The target is a bacterial YgjP-like metallopeptidase domain-containing protein.

Target sequence: MLPFGRRALRRWFKKRAAEKIIPRAERFAQSLGVKYNQIQMTDSKFRWGSCSTKDNLNLNWRLIKAPVFVIDYIIVHELTHLIEGNHTPRFWNIVHAQVANMDKAKKWLKENGQLLLSDL

Starting binder sequence: MKKKKEKEIEEFERAFKRFSRKFYRQIRRYYRKMKKRGDPTKEDMEEILHLLRLLKEAEEYYREVIEKAKAQ

Modelled complex:
Amino acid sequence: MLPFGRRALRRWFKKRAAEKIIPRAERFAQSLGVKYNQIQMTDSKFRWGSCSTKDNLNLNWRLIKAPVFVIDYIIVHELTHLIEGNHTPRFWNIVHAQVANMDKAKKWLKENGQLLLSDL
Amino acid sequence: MKKKKEKEIEEFERAFKRFSRKFYRQIRRYYRKMKKRGDPTKEDMEEILHLLRLLKEAEEYYREVIEKAKAQ
């Protein structure tokens, strides 16, 4: 079992991340014309987000340390799975229409993402 | 028991200090990149201030947690 202090801080960070990320996800979902079941803040060391078959969005709390265009990219990426399940050309066209800086966000994550995932 | 808890507290203190330092440096780097490209907008500055406030709140919560842990 993790020390009480580390678990408390992770819970605190997840709460702050939800407060920033959920309203943005709601606005993008409305723009895309999709509905998700729920959003959960995660502490994965391996991925920034996922979309389950029950339409649950799992988003890493560490995203709050990234620039907004990166946060928006991850949100839209996971929401787009509600429309197109695979990373087809249609999938990427939908994402690019919502996030003009898609390629910049992908490059940013490649260069900086591992450091953010390895932290507290 | 007491010795093990003190060691865990020290490890946590080191981990949080490293996190705080890295996060602060990232915020500063983000700000410097904005300045290099021209004057930041009001929205850009609000983002920087929001991140600094988040860091300050995290440090305040961290101190609260640590003080409770040390007061057995």

All structures and effects described here come from comparing computer predictions, and none has been measured.

What do V65T and A69V do in the first trial? The binder's Val65 and Ala69, near the end of its second helix, both rest against the target's Phe4.

Prediction: The pair is predicted to be harmless, and the parent sequence stays. Thr65 only grazes Phe4 and Val69 has no steady contact. The binder's Phe12 now reaches that ring, which may compensate.

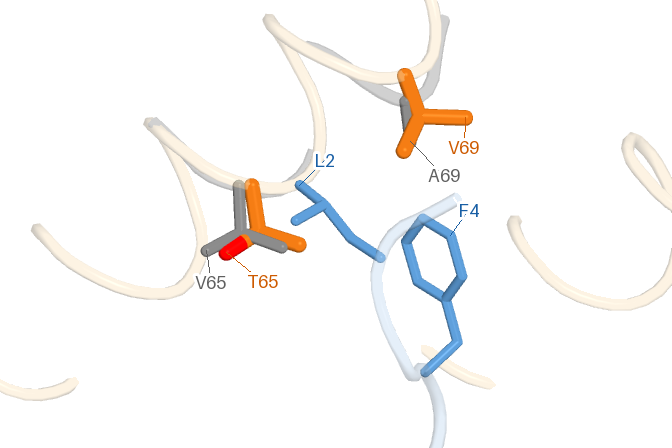
V65T and A69V near the target's Leu2 and Phe4, with the old binder overlaid on the new pose, old side chains gray, new ones orange and target residues blue. These views use one predicted model apiece and draw its polar contacts as dashes; the text goes by what most predictions agree on, which may be fewer bonds.

How do H50Y and Y61F fare? In the second helix, His50 lies against the target's Lys20, and Tyr61 against its Ala8, Leu9 and Trp12.

Prediction: Predicted affinity is much higher, and this becomes the parent sequence. Tyr50 keeps Lys20 and adds the target's Ile64, while Phe61 keeps the same neighbors. A longer ring at 50 plausibly covers more nonpolar surface, though this trial cannot separate the two substitutions.

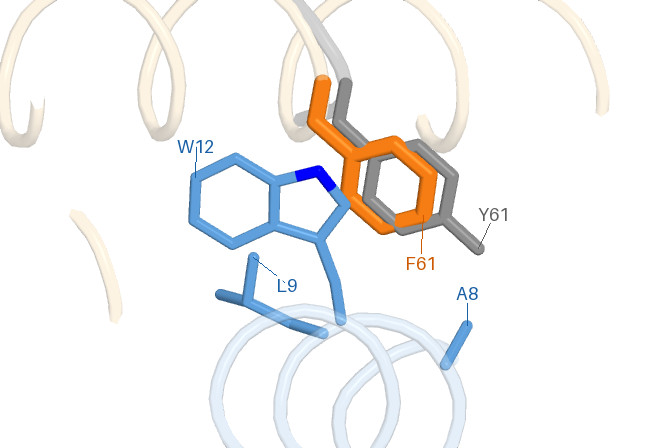
Y61F beside the target's Ala8, Leu9 and Trp12.

What happens with F16V, R18V and L54V? In the first helix, Phe16 touches the target's Leu9 and Arg18 has no regular partner. Leu54, midway along the second, sits among the target's Trp12, Phe13, Arg16 and Ile64.

Prediction: The set is predicted to be very harmful and is dropped. Val54 retains only Ile64, Val16 hardly reaches Leu9, and Val18 makes no lasting contact. Valine is probably too short to fill the space at 54, and it also suits helices poorly.

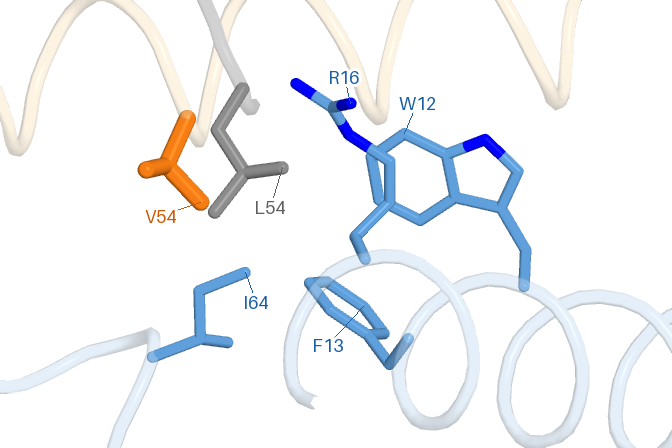
L54V among the target's Trp12, Phe13, Arg16 and Ile64.

Do E11D and E47N matter? The binder's Glu11 brushes the target's Arg6, and Glu47 lies along its Pro67 and Val68.

Prediction: Predicted affinity is essentially unchanged, so neither is kept. Asp11 finds no steady partner. Asn47 stays on Pro67 and hydrogen bonds to the Val68 backbone, suggesting that this position can do without a charge.

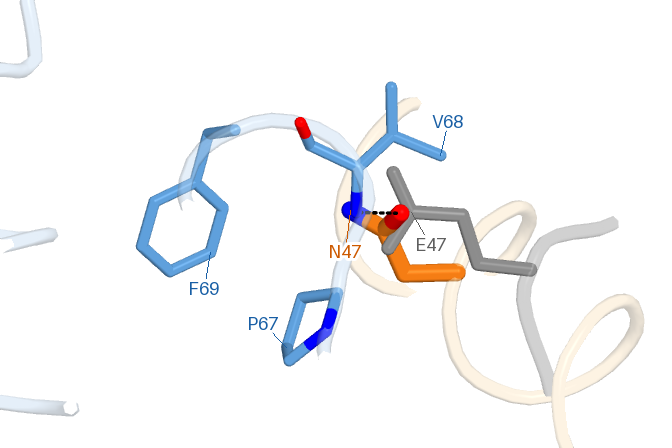
E47N next to the target's Pro67, Val68 and Phe69.

What about L51V with L54A? The binder's Leu51 touches the target's Lys65, one helical turn from Leu54 and its contacts with Trp12, Phe13, Arg16 and Ile64.

Prediction: Predicted affinity is far lower, and the variant is discarded. It has no reliable placement on the target, so its contacts cannot be read. Shortening both leucines likely hollows out the middle of the interface.

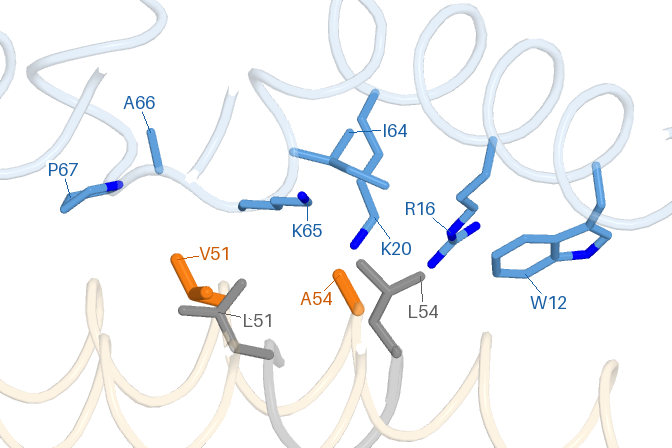
L54A and L51V with the target's Trp12, Arg16, Lys20 and Ile64 through Pro67.

How does a trial of E8Q, E11D and A69L turn out? Glu8 and Ala69, on opposite binder helices, both touch the target's Phe4, while Glu11 skims its Arg6.

Prediction: Together they are predicted to be helpful, and all three enter the parent sequence. Gln8 and Leu69 remain on Phe4, and Asp11 hydrogen bonds to the backbone of the target's Phe4 and Gly5. Aspartate suits the exposed backbone at the start of a helix, but it made no such bonds alongside E47N, so it may need its new companions.

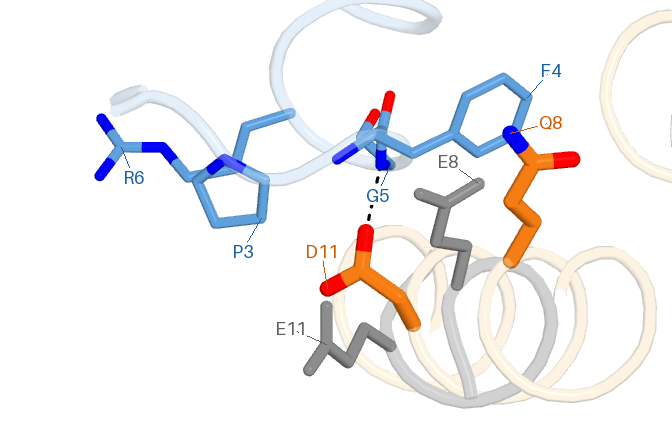
E11D and E8Q by the target's Pro3, Phe4, Gly5 and Arg6, with the old binder overlaid on the new pose.

What follows from Q8V and F12T? The binder's Gln8 touches the target's Phe4, and Phe12 spreads across Phe4, Gly5, Ala8 and Leu9.

Prediction: Predicted affinity is lower, and the parent sequence stands. Val8 loses its contact and Thr12 keeps only Gly5. These short, branched side chains seem unable to cover the patch.

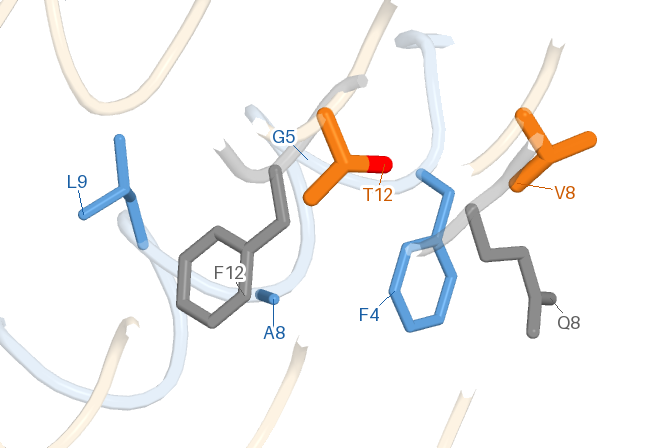
F12T and Q8V facing the target's Phe4, Gly5, Ala8 and Leu9.

What is the effect of F16Y and L54Q? The binder's Phe16 now only grazes the target's Leu9, while Leu54 contacts Trp12, Phe13, Ile64 and Lys65.

Prediction: This pair is predicted to be strongly harmful and is set aside. Tyr16 still just skims Leu9, but Gln54 holds only Ile64. A polar amide is probably a poor match for the target's aromatic rings here.

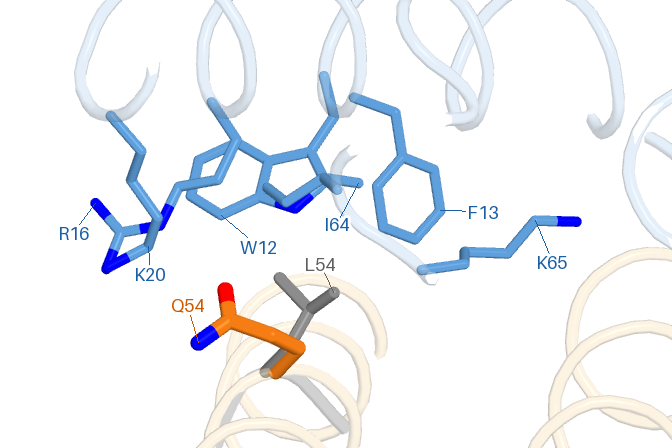
L54Q with the target's Trp12, Phe13, Arg16, Lys20, Ile64 and Lys65.

Where do F23H and L69I lead? Phe23, in the binder's first helix, lies against the target's Lys65, and Leu69 against its Phe4.

Prediction: They lead to lower predicted affinity and are not retained. Both new residues keep the same partners, although the salt bridge from the binder's Lys22 to the target's Asp119 disappears. The contacts do not clearly explain the decline.

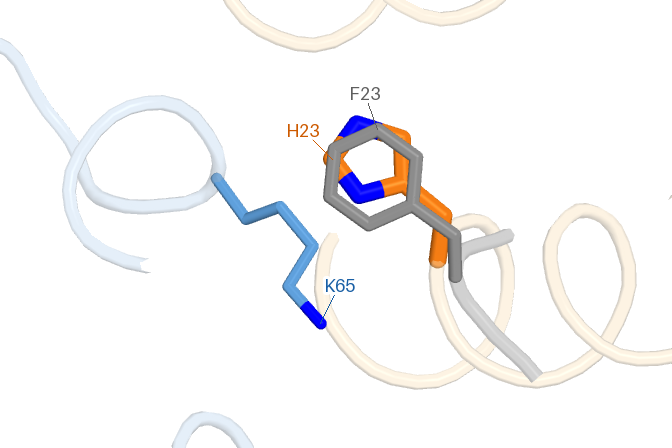
F23H beside the target's Lys65.

How do E47D and F61Y compare with the parent sequence? The binder's Glu47 now runs along the target's Pro67, Val68 and Phe69, hydrogen bonding to the backbone of the last two. Phe61 touches the target's Ala8 and Trp12.

Prediction: The substitutions are predicted to be neutral and are left behind. Asp47 loses Phe69, while Tyr61 adds a hydrogen bond to the Ala8 backbone. Either ring appears acceptable at 61, hinting that Tyr50 mattered more in the second trial.

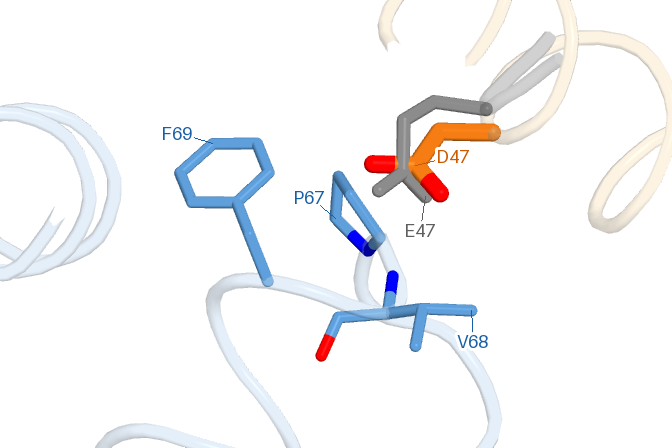
E47D alongside the target's Pro67, Val68 and Phe69.

And E47N paired with E60Q? The binder's Glu47 lines the same target stretch, Pro67 to Phe69, and Glu60 has no steady partner.

Prediction: Predicted affinity stays about level, leaving the parent sequence in place. Asn47 keeps Pro67 and the Val68 backbone bond, and Gln60 remains unengaged. Reaching the target's Phe69 again looks optional.

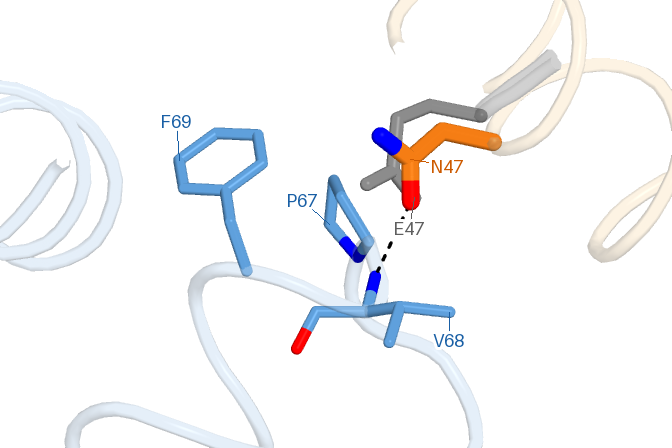
E47N near the target's Pro67, Val68 and Phe69.

What comes of D11F, F19N and F61G? The binder's Asp11 bonds to the backbone of the target's Phe4 and Gly5, Phe19 meets its Phe13, and Phe61 covers its Ala8 and Trp12.

Prediction: The combination is predicted to be severely harmful and is rejected. No dependable bound arrangement emerges. Removing two aromatic rings and a hydrogen-bonding side chain could each contribute, as could putting flexible glycine in a helix.

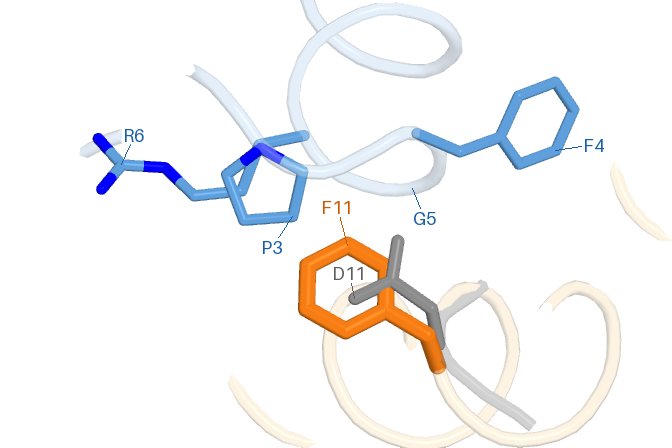
D11F by the target's Pro3, Phe4, Gly5 and Arg6, with the variant overlaid on the parent's pose.

What do F12M and D44T change? The binder's Phe12 spans the target's Phe4, Gly5, Ala8 and Leu9, and Asp44 forms a salt bridge with its Lys104.

Prediction: They are predicted to be harmless, and the parent sequence is unchanged. Met12 keeps Phe4 and Gly5, while Thr44 has no lasting contact. A long nonpolar chain can apparently stand in for the ring, and the salt bridge seems dispensable.

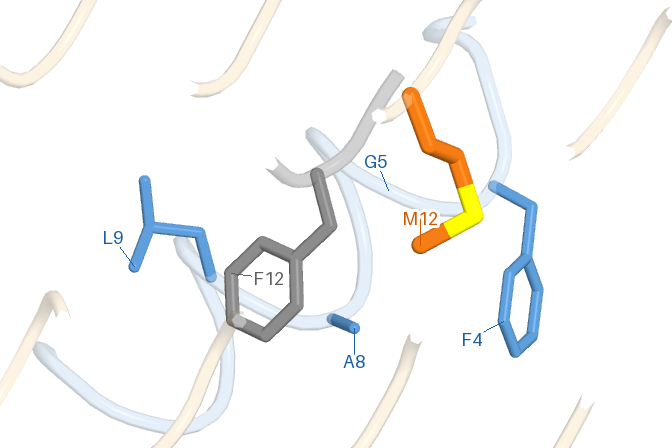
F12M against the target's Phe4, Gly5, Ala8 and Leu9.

How does the binder respond to K33R, L51K and L54M? Its Lys33 forms a salt bridge with the target's Glu111, Leu51 skims Lys65 through Pro67, and Leu54 sits among Trp12, Phe13, Ile64 and Lys65.

Prediction: Much lower affinity is predicted, and none is carried forward. Arg33 hydrogen bonds to the target's Asn112 instead, Lys51 bonds to the Lys65 backbone, and Met54 loses Trp12 and Lys65. The new bonds probably cannot offset looser packing and a charge brought near the nonpolar center.

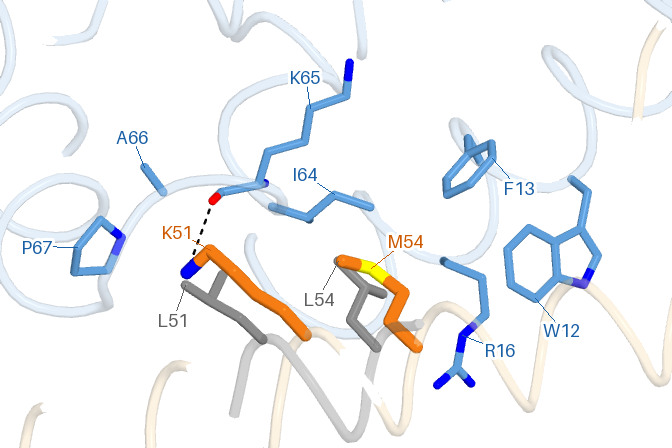
L54M and L51K with the target's Trp12, Phe13, Arg16 and Ile64 through Pro67.

What happens with A15V and F23Y? In the binder's first helix, Ala15 touches the target's Gly5 and Phe23 its Lys65.

Prediction: Predicted affinity is higher, and both join the parent sequence. Val15 extends to the target's Arg6, while Tyr23 keeps its contact and adds a hydrogen bond to the Lys65 backbone. Each seems to add something without sacrificing existing packing, though their shares are unknown.

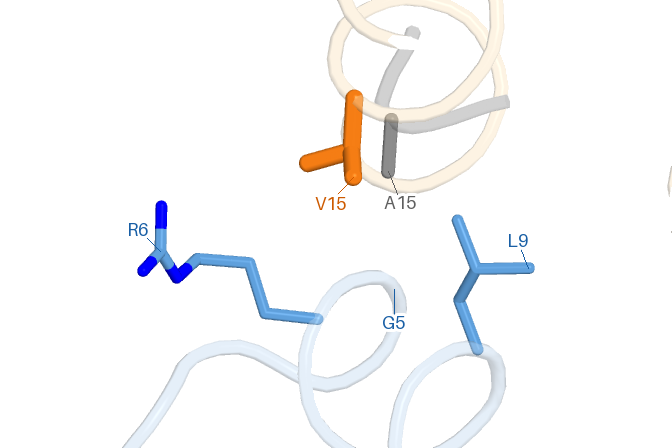
A15V near the target's Gly5, Arg6 and Leu9.

What do Y30V, L54W and A58K do? The binder's Tyr30 lies against the target's Pro67 and Trp108, Leu54 against Trp12, Phe13, Ile64 and Lys65, and Ala58 against Trp12.

Prediction: The trio is predicted to be very harmful and is not adopted. Its position on the target is too uncertain to interpret. Tryptophan and lysine may crowd the space around the target's Trp12, while valine removes the ring at 30.

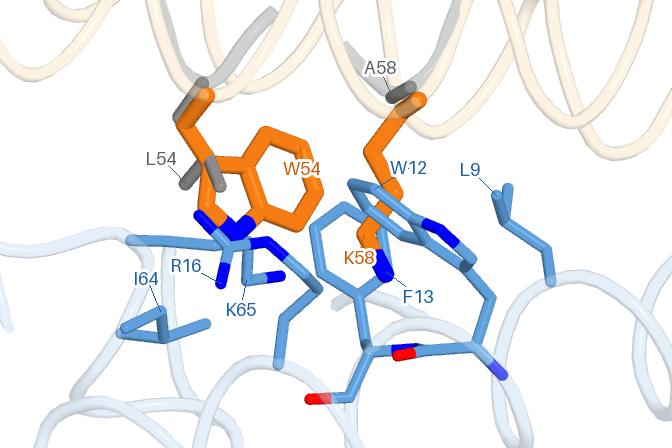
L54W and A58K with the target's Leu9, Trp12, Phe13, Arg16, Ile64 and Lys65, the variant overlaid on the parent's pose.

The best design overall carries E8Q, E11D, A15V, F23Y, H50Y, Y61F and A69L. Its interface is confidently modelled, and its predicted affinity is far higher than the starting binder's.

Final binder sequence: MKKKKEKQIEDFERVFKRFSRKYYRQIRRYYRKMKKRGDPTKEDMEEILYLLRLLKEAEEFYREVIEKLKAQ

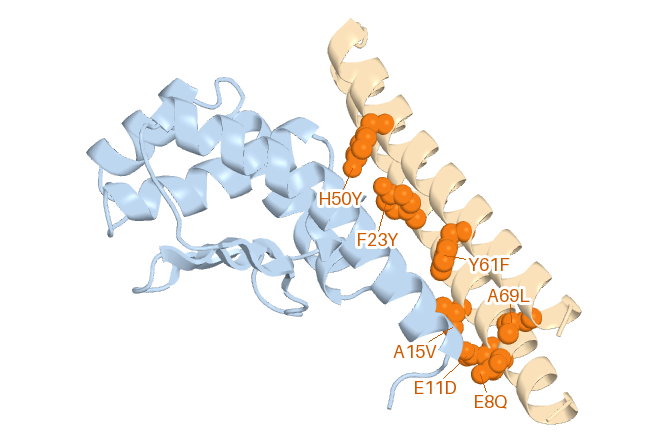
The final complex, with the target pale blue, the binder pale orange and side chains that differ from the start as orange spheres.

The predictions favor a binder that covers the target's Trp12, Phe13 and Ile64 with closely fitted nonpolar side chains. Leucine at binder position 54 looks central: every variant replacing it fares much worse, although each also carries other substitutions. The favored surroundings are Leu51, a small Ala58, Phe19, Tyr30 and either phenylalanine or tyrosine at 61.

Around the target's Phe4 and Gly5, the predictions favor phenylalanine or methionine at binder position 12, Val15 and Leu69, with Gln8 and the backbone-bonding Asp11. Tyrosines at 23 and 50 combine packing with hydrogen bonds to the backbone of the target's Lys65 and Ile64, respectively. Position 47 accepts glutamate, aspartate or asparagine, and the salt bridge from 44 appears optional. The changes to avoid are stripping out several large contact residues together and putting smaller, bulkier, polar or charged side chains in the space around Leu54.